The target is an FCP1 homology domain-containing protein from Candidatus Campbellbacteria.

Target sequence: MNTKLLLSIREQIEKSKVKRNKYVIAFDLDETLWDFVPMDSDEEPKPIWDNIAVVNELFKDDSLAIVLYTSRRVEDFFETTSLLEKYGVKYHSLQFGKMKFDVLVDDKSVNPTA

Starting antibody Fv, with heavy (HC) and light (LC) chains each numbered sequentially: VH: EVQLVQSGAEVKKPGESLRISCKGSGYNVTSHYITWVRQMPGKGLEWMGRIYLDDSYINYSPSFQGHVTISADKSISTAYLQWSSLKASDTAMYYCARLRLKRPPAFDYWGQGTLVTVSS VL: DIQMTQSPSSLSASVGDRVTITCRASQSLLLGPNWYQQKPGKAPKLLIYAASNLQSGVPSRFSGSGSGTDFTLTISSLQPEDFATYYCQQHYSPTDITFGQGTKVEIK

Structure prediction before any mutation:
């Protein structure tokens, strides 16, 4: 399990300026839960088990809502849901249409690769 | 060229076991699902299940779960469909097809079919 | 399971006719269905994927349309080689993949 990522997420929640009964955690898919595979490759993305374990651990907490938020296109939903089922990822919702960017500057972001 | 080649026709009796095969070539077979489809005489197409050849991950149709076994041998790029005890109602044409999972999903290449006849 | 209901179950038409086959899903589909052609004694062949996209090598007289629950395969000018059975097919989930019951097209 990527314990550094888990602790970073929990610290971010505790520092929230707005107290809620339910906090939303948004996870990316590519490079976060599985590796990147180019569109023209036939290879299946390989799972990042240590990060999937973090998602599944957070899913046990009823005060958290796990949202998967991806720049994948809606046309990829069948492959995407196939991978999520295969790798046993637990989540509350899957949302497409995340904007693609090179760098995100945001106060609520956590880097999963440390 | 992408090809799926199936094993030959089978004539069997009720209660016998059977394994039929589907061998892929002309593409990276281990990085694709192979799907099995049944067509009963004079009837339509029925999805049975699929297997990812690299790791043998399987999804079954609920209608076929527990009735057939799907397996693979990735070293020879081959998927299998098998019955432990055939019934007369298993008489059908069986197709394999490659699932193009990358958008949009479709069965883009099909084997020639394997006719299975189960009669006493 | 999502049911795919095709109509008609069979039809007869003349060469040059416009032929329309419909497929209705029991639930709204995020991606539209694929369409396959099966000639007697042959494996199915992919014609249309995701409701409206023409597969490479398929004649342009074939087209697909629709959204939500109602989808259509159209053959704009029926040819003698189009005698076949046509199937729609949906991908709702990794275990919920179903075909319509088929539409047999006979040419007069």
């Amino acid at each position: 399990m990527n314990t550094k990522l888990l602790l970073s997420i929990r610290e971010q929640i505790e520092k929230s300026k707005v107290k809620r009964n339910k906090y939303v955690i948004a996870f990316d898919l590519d490079e976060t839960l599985w590796d990147f595979v180019p569109m023209d490759s036939d290879e299946e993305p390989k799972p990042i088990w240590d990060n999937i374990a973090v998602v599944n651990e957070l899913f046990k907490d009823d005060s958290l809502a796990i949202v998967l938020y991806t720049s994948r296109r809606v046309e990829d939903f069948f492959e995407t849901t196939s991978l999520l089922e295969k790798y046993g990822v637990k989540y509350h919702s899957l949302q497409f249409g995340k904007m693609k960017f090179d760098v995100l500057v945001d106060d609520k972001s956590v880097n999963p690769t440390a | 060229e992408v090809q799926l080649v199936q094993s030959g026709a089978e004539v069997k009796k009720p209660g016998e076991s059977l394994r039929i095969s589907c061998k892929g070539s002309g593409y990276n077979v281990t990085s694709h699902y192979i799907t099995w489809v049944r067509q009963m005489p004079g009837k339509g197409l029925e999805w049975m299940g699929r297997i990812y050849l690299d790791d043998s991950y399987i999804n079954y149709s609920p209608s076929f779960q527990g009735h057939v076994t799907i397996s693979a041998d990735k070293s020879i790029s081959t998927a299998y469909l098998q019955w432990s005890s055939l019934k007369a109602s298993d008489t059908a044409m069986y197709y394999c097809a490659r699932l193009r999972l990358k958008r949009p999903p479709a069965f883009d290449y099909w084997g020639q079919g394997t006719l299975v006849t189960v009669s006493s | 399971d999502i049911q795919m209901t095709q109509s008609p179950s069979s039809l007869s038409a003349s060469v040059g006719d416009r032929v329309t086959i419909t497929c209705r899903a029991s639930q709204s589909l995020l991606l539209g269905p694929n369409w396959y052609q099966q000639k007697p004694g042959k494996a199915p062949k992919l014609l249309i994927y995701a409701a409206s996209n023409l597969q490479s090598g398929v004649p342009s007289r074939f087209s697909g349309s629709g959204s939500g629950t109602d989808f259509t395969l159209t053959i704009s000018s029926l040819q003698p080689e189009d005698f076949a059975t046509y199937y729609c097919q949906q991908h709702y989930s990794p275990t919920d993949i179903t075909f319509g019951q088929g539409t047999k097209v006979e040419i007069k």

All structures and binding outcomes here are predictions from modeled interfaces, not measurements.

## LC L31Y and I97F

For LC L31Y in CDR-L1 plus LC I97F in CDR-L3, the model expects binding to fall. Y31 keeps the leucine's packing against target E75 and F77 and adds hydrogen bonds to the backbone of V74, F77 and F78. F97 rests against target F78, which isoleucine only grazes.

Meanwhile, HC R103 loses its packing against target R73 and D76. The larger rings may disturb the neighboring loop, though neither can be blamed alone. The starting design remains the baseline.

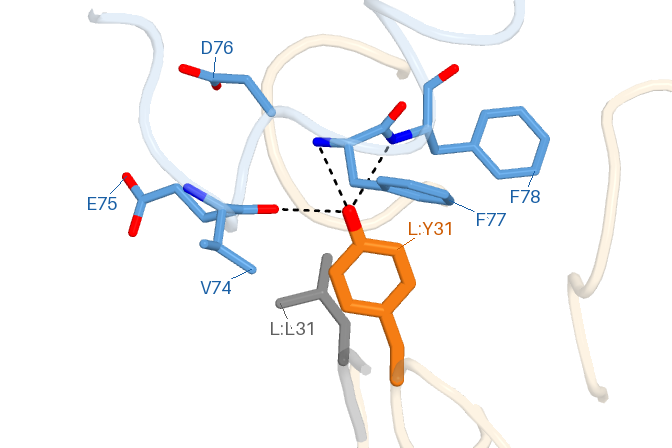
LC L31Y beside target V74 through F78, with the old side chain in gray, the new one in orange and target residues in blue. In every panel, a dashed line is a polar contact in that particular model; the text follows the consensus of the predictions, so the two can differ.

## HC D54K

Here's the deal with the HC D54K variant: it's predicted to bind better. In CDR-H2, D54 has no steady target contact, while K54 forms a salt bridge with target E43. A positive charge plausibly suits this acidic loop, which runs from D42 to E44.

HC S31 and K102 also gain hydrogen bonds to target E43, and HC R103 loses a like-charge encounter with target R73. This becomes the baseline.

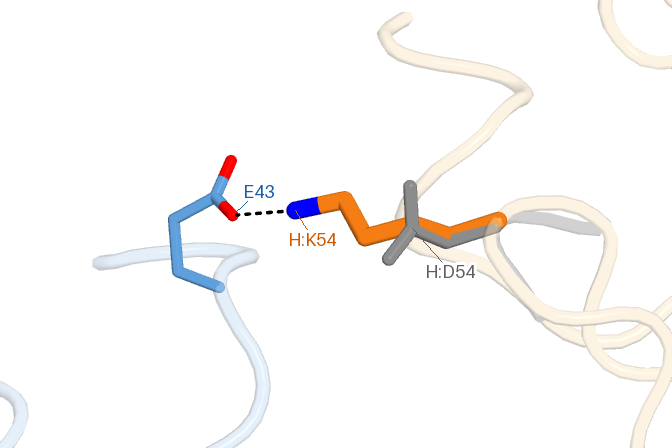
HC D54K with target E43.

## LC P94K

If I had to sum up the prediction for LC P94K, it'd be "much worse." This CDR-L3 proline sits against S82 and E85 on a target helix. Lysine might seem a natural partner for E85, but the model finds no reliable way to dock the variant. Proline's compact, rigid ring probably helps shape the loop, so it stays.

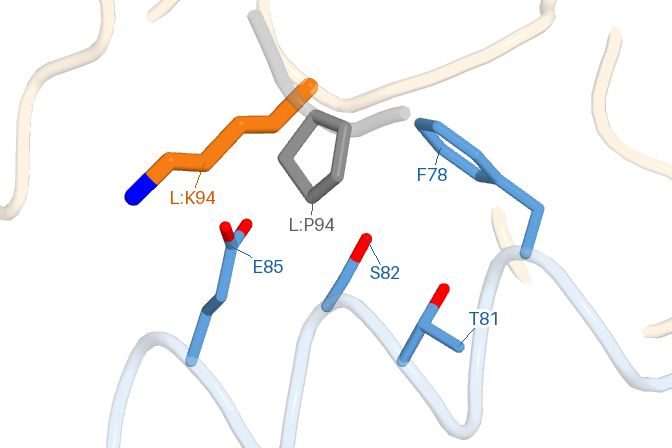
LC P94K with target F78, T81, S82 and E85.

## HC D55E

For HC D55E, the model expects binding to drop sharply. Both acids at this CDR-H2 position form a salt bridge with target K86 while sitting close to the like-charged E44, so the direct contacts don't explain the drop.

Elsewhere, HC N28 loses its hydrogen bond to target E43, and HC R103 again approaches target R73. The longer side chain may nudge the whole fit. The baseline keeps D55.

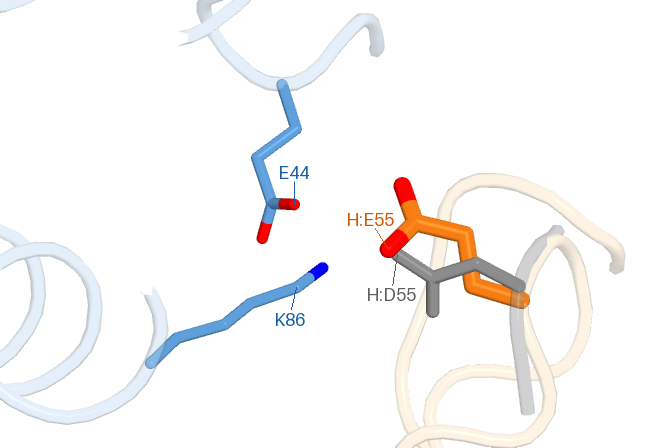
HC D55E with target E44 and K86.

## HC Y52T and Y57Q

The variant combining HC Y52T and Y57Q is predicted to bind far worse. In the baseline, these CDR-H2 tyrosines lie against target E44 and K86, respectively. With the replacements, no dependable bound structure emerges.

Broad rings can cradle long charged side chains, and threonine and glutamine likely offer too little surface. The pair doesn't reveal which tyrosine matters more, and both stay.

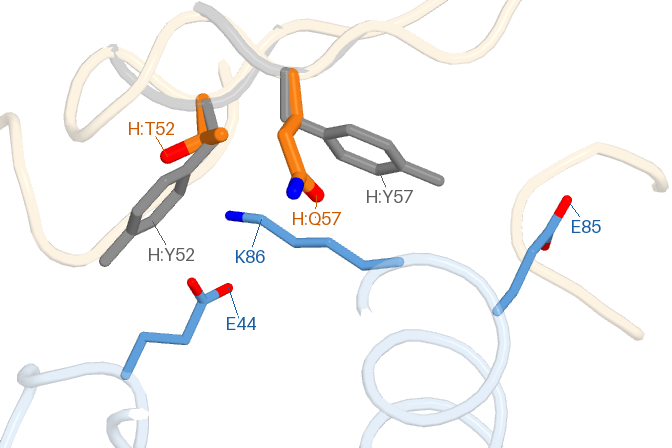
HC Y52T and Y57Q laid onto the baseline's pose, with target E44, E85 and K86.

## LC L30I and T95Y

In a word, the prediction for LC L30I with T95Y is "better." In CDR-L1, I30 keeps the leucine's contact with target F77 but gives up V74. In CDR-L3, T95 only brushes target E85, whereas Y95 packs against it and forms a hydrogen bond. HC K102 also regains a salt bridge with target E79.

Tyrosine's reach is an appealing explanation, but the two substitutions aren't tested separately. Both join the baseline.

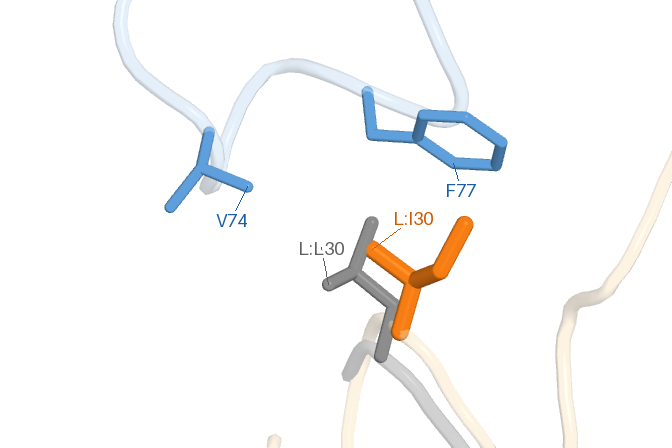
LC L30I with target V74 and F77.

## HC K102Y

For HC K102Y, the model expects binding to fall steeply. This CDR-H3 lysine packs against target E79, forms a salt bridge with it and hydrogen-bonds to the backbone of S41. Tyrosine keeps only the packing, which suggests that the positive tip matters in this acidic spot. K102 stays.

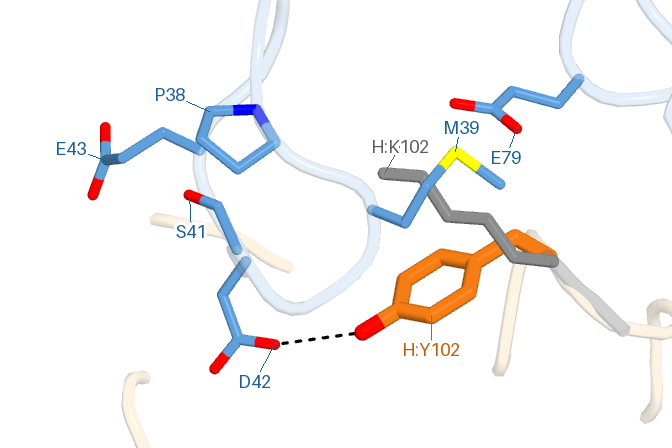
HC K102Y with target P38, M39, S41, D42, E43 and E79.

## HC R103G

Here's the deal with HC R103G: predicted binding improves. This CDR-H3 arginine has a salt bridge to target D76 in the starting design, but in the current baseline it merely skims target M39. Glycine hydrogen-bonds to D76 through its own backbone, and neighboring HC P104 settles against target E75.

Shedding a bulky, underused side chain probably lets the loop nestle closer. G103 enters the baseline.

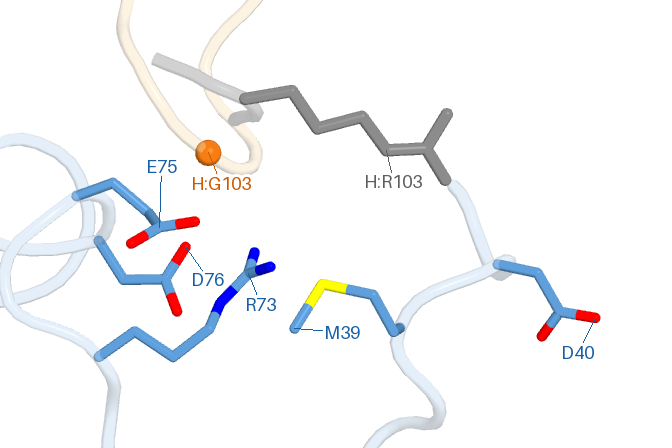
HC R103G with target M39, D40, R73, E75 and D76.

## HC R50Q and Y57S

My summary of the forecast for HC R50Q with Y57S is "far worse." In CDR-H2, R50 hydrogen-bonds to target S82 and Y57 leans on target K86. With the shorter replacements, the model can't place the antibody with confidence.

Both may fall short of the target helix. This is another setback involving Y57, though never with that position changed alone. The baseline stands.

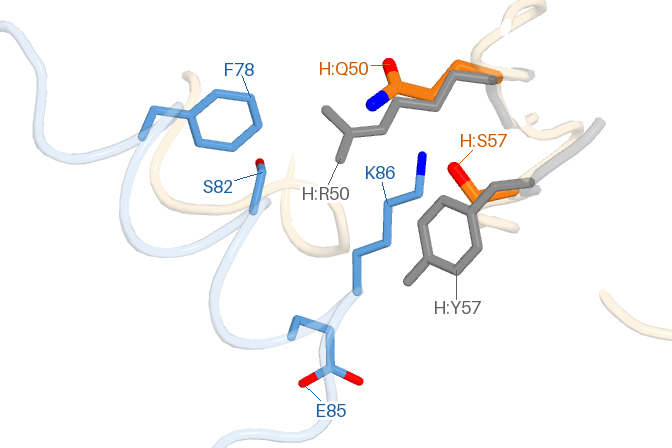
HC R50Q and Y57S laid onto the baseline's pose, with target F78, S82, E85 and K86.

## LC Y95I and I97L

For LC Y95I with I97L, both in CDR-L3, the model expects binding to hold about level. I95 still packs against target E85 but lacks tyrosine's hydrogen bond, and L97 touches target F78 as isoleucine does.

HC R50 and L99 gain contact with target F78, and LC Y92 with target F77. Either the hydrogen bond is dispensable or this extra packing offsets its loss. The baseline is unchanged.

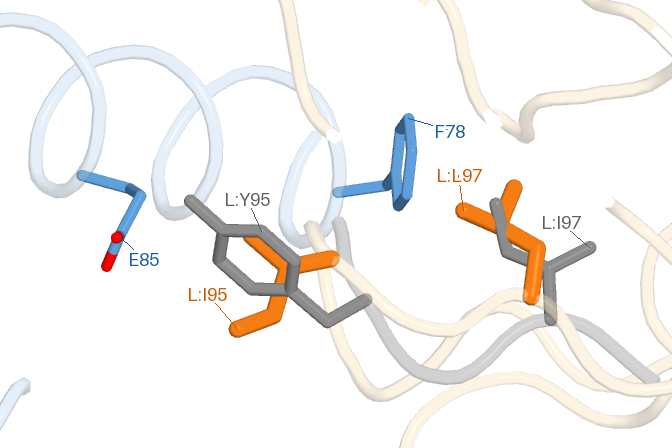
LC Y95I and I97L with target F78 and E85.

## HC D55G

The HC D55G variant is predicted to bind much worse. Glycine removes this CDR-H2 residue's like-charge encounter with target E44, but also its salt bridge to K86, and no convincing complex emerges.

Since glutamate also fares badly, the position seems to need aspartate's particular length as well as its charge. D55 stays.

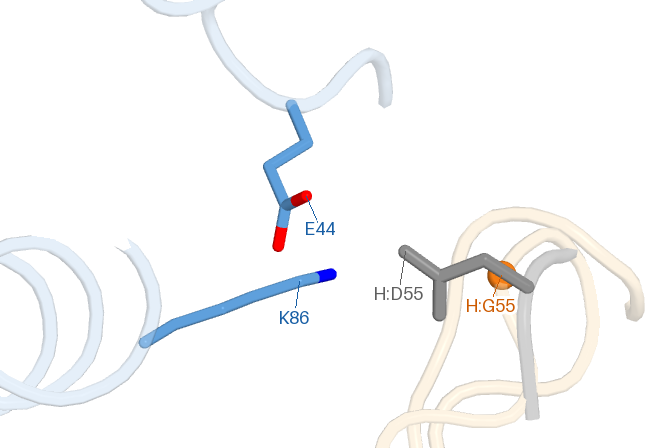
HC D55G laid onto the baseline's pose, with target E44 and K86.

## HC K102L

If I had to sum up the prediction for HC K102L, it'd be "a big step down." In this baseline, the CDR-H3 lysine hydrogen-bonds to the backbone of target E43, alongside its packing and salt bridge with E79. Leucine can make neither polar contact, and the model reaches no settled binding position.

As with tyrosine, uncharged bulk seems a poor substitute. K102 remains.

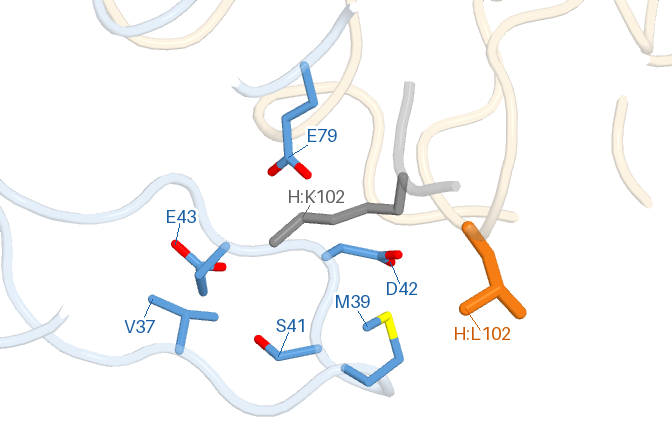
HC K102L laid onto the baseline's pose, with target V37, M39, S41, D42, E43 and E79.

## HC Y33L

For HC Y33L, the model expects binding to fall a long way. This CDR-H1 tyrosine only grazes target E44 and K86, and leucine just brushes target F78.

The bigger changes are nearby: HC N28 and S31 lose their hydrogen bonds to target E43, and S31 leaves D42. New packing on target F77, F78 and T81 doesn't compensate. Y33 may hold its loop in position, and the baseline keeps it.

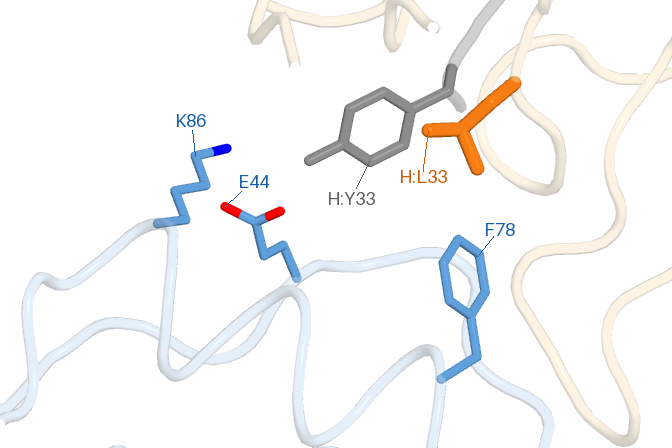
HC Y33L with target E44, F78 and K86.

## LC H91I

Here's the deal with LC H91I: it's predicted to bind about the same. Both side chains at this CDR-L3 position rest against target F78, suggesting that filling the space matters more than histidine's polarity. HC L99 gains contact with that ring while LC I97 loses it. The baseline keeps H91.

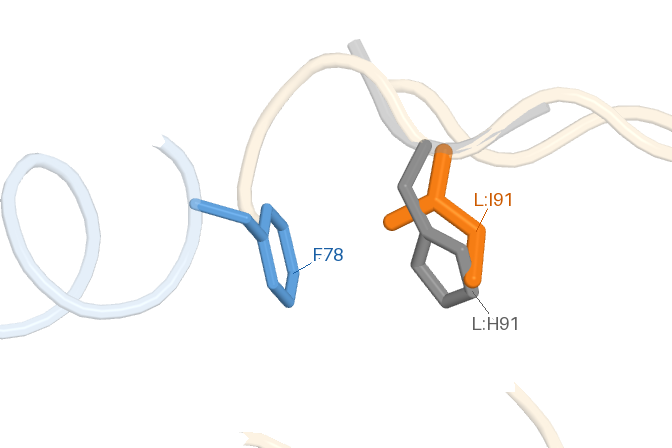
LC H91I with target F78.

## What this target wants

The best design carries HC D54K and R103G with LC L30I and T95Y. It has a confidently modeled interface and is predicted to bind far better than the start.

Final sequence: VH: EVQLVQSGAEVKKPGESLRISCKGSGYNVTSHYITWVRQMPGKGLEWMGRIYLKDSYINYSPSFQGHVTISADKSISTAYLQWSSLKASDTAMYYCARLRLKGPPAFDYWGQGTLVTVSS VL: DIQMTQSPSSLSASVGDRVTITCRASQSLILGPNWYQQKPGKAPKLLIYAASNLQSGVPSRFSGSGSGTDFTLTISSLQPEDFATYYCQQHYSPYDITFGQGTKVEIK

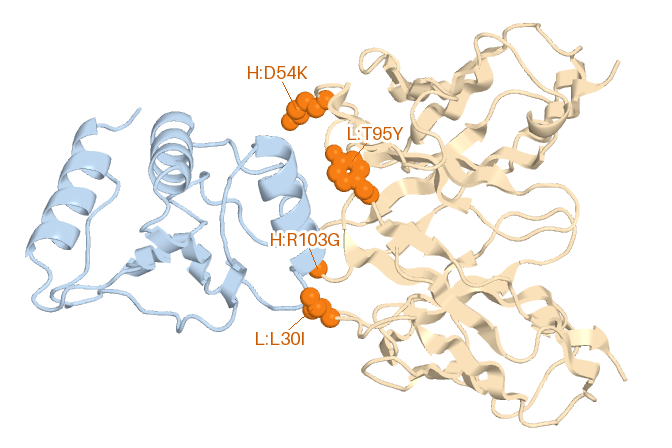
The final complex, with the target in pale blue, the binder in pale orange and side chains that differ from the start as orange spheres.

The predictions favor well-placed charges: lysine at HC 54 for target E43, lysine at HC 102 for target E79, and aspartate at HC 55 for target K86. They also favor keeping HC Y33, the CDR-H2 group of R50, Y52 and Y57, and the hydrogen bonds from HC N28 and S31 to target E43.

Target F77 and F78 take largely nonpolar packing from HC L101 and P105 and LC I30, H91 and I97, with some latitude at LC 91 and 97. Glycine at HC 103 suits target D76, and LC 95 can meet target E85 with tyrosine or, alongside I97L, isoleucine.

The predictions argue against uncharged bulk at HC 102, lengthening or removing the HC 55 side chain, lysine in place of LC P94, and enlarging LC 31 and 97 together.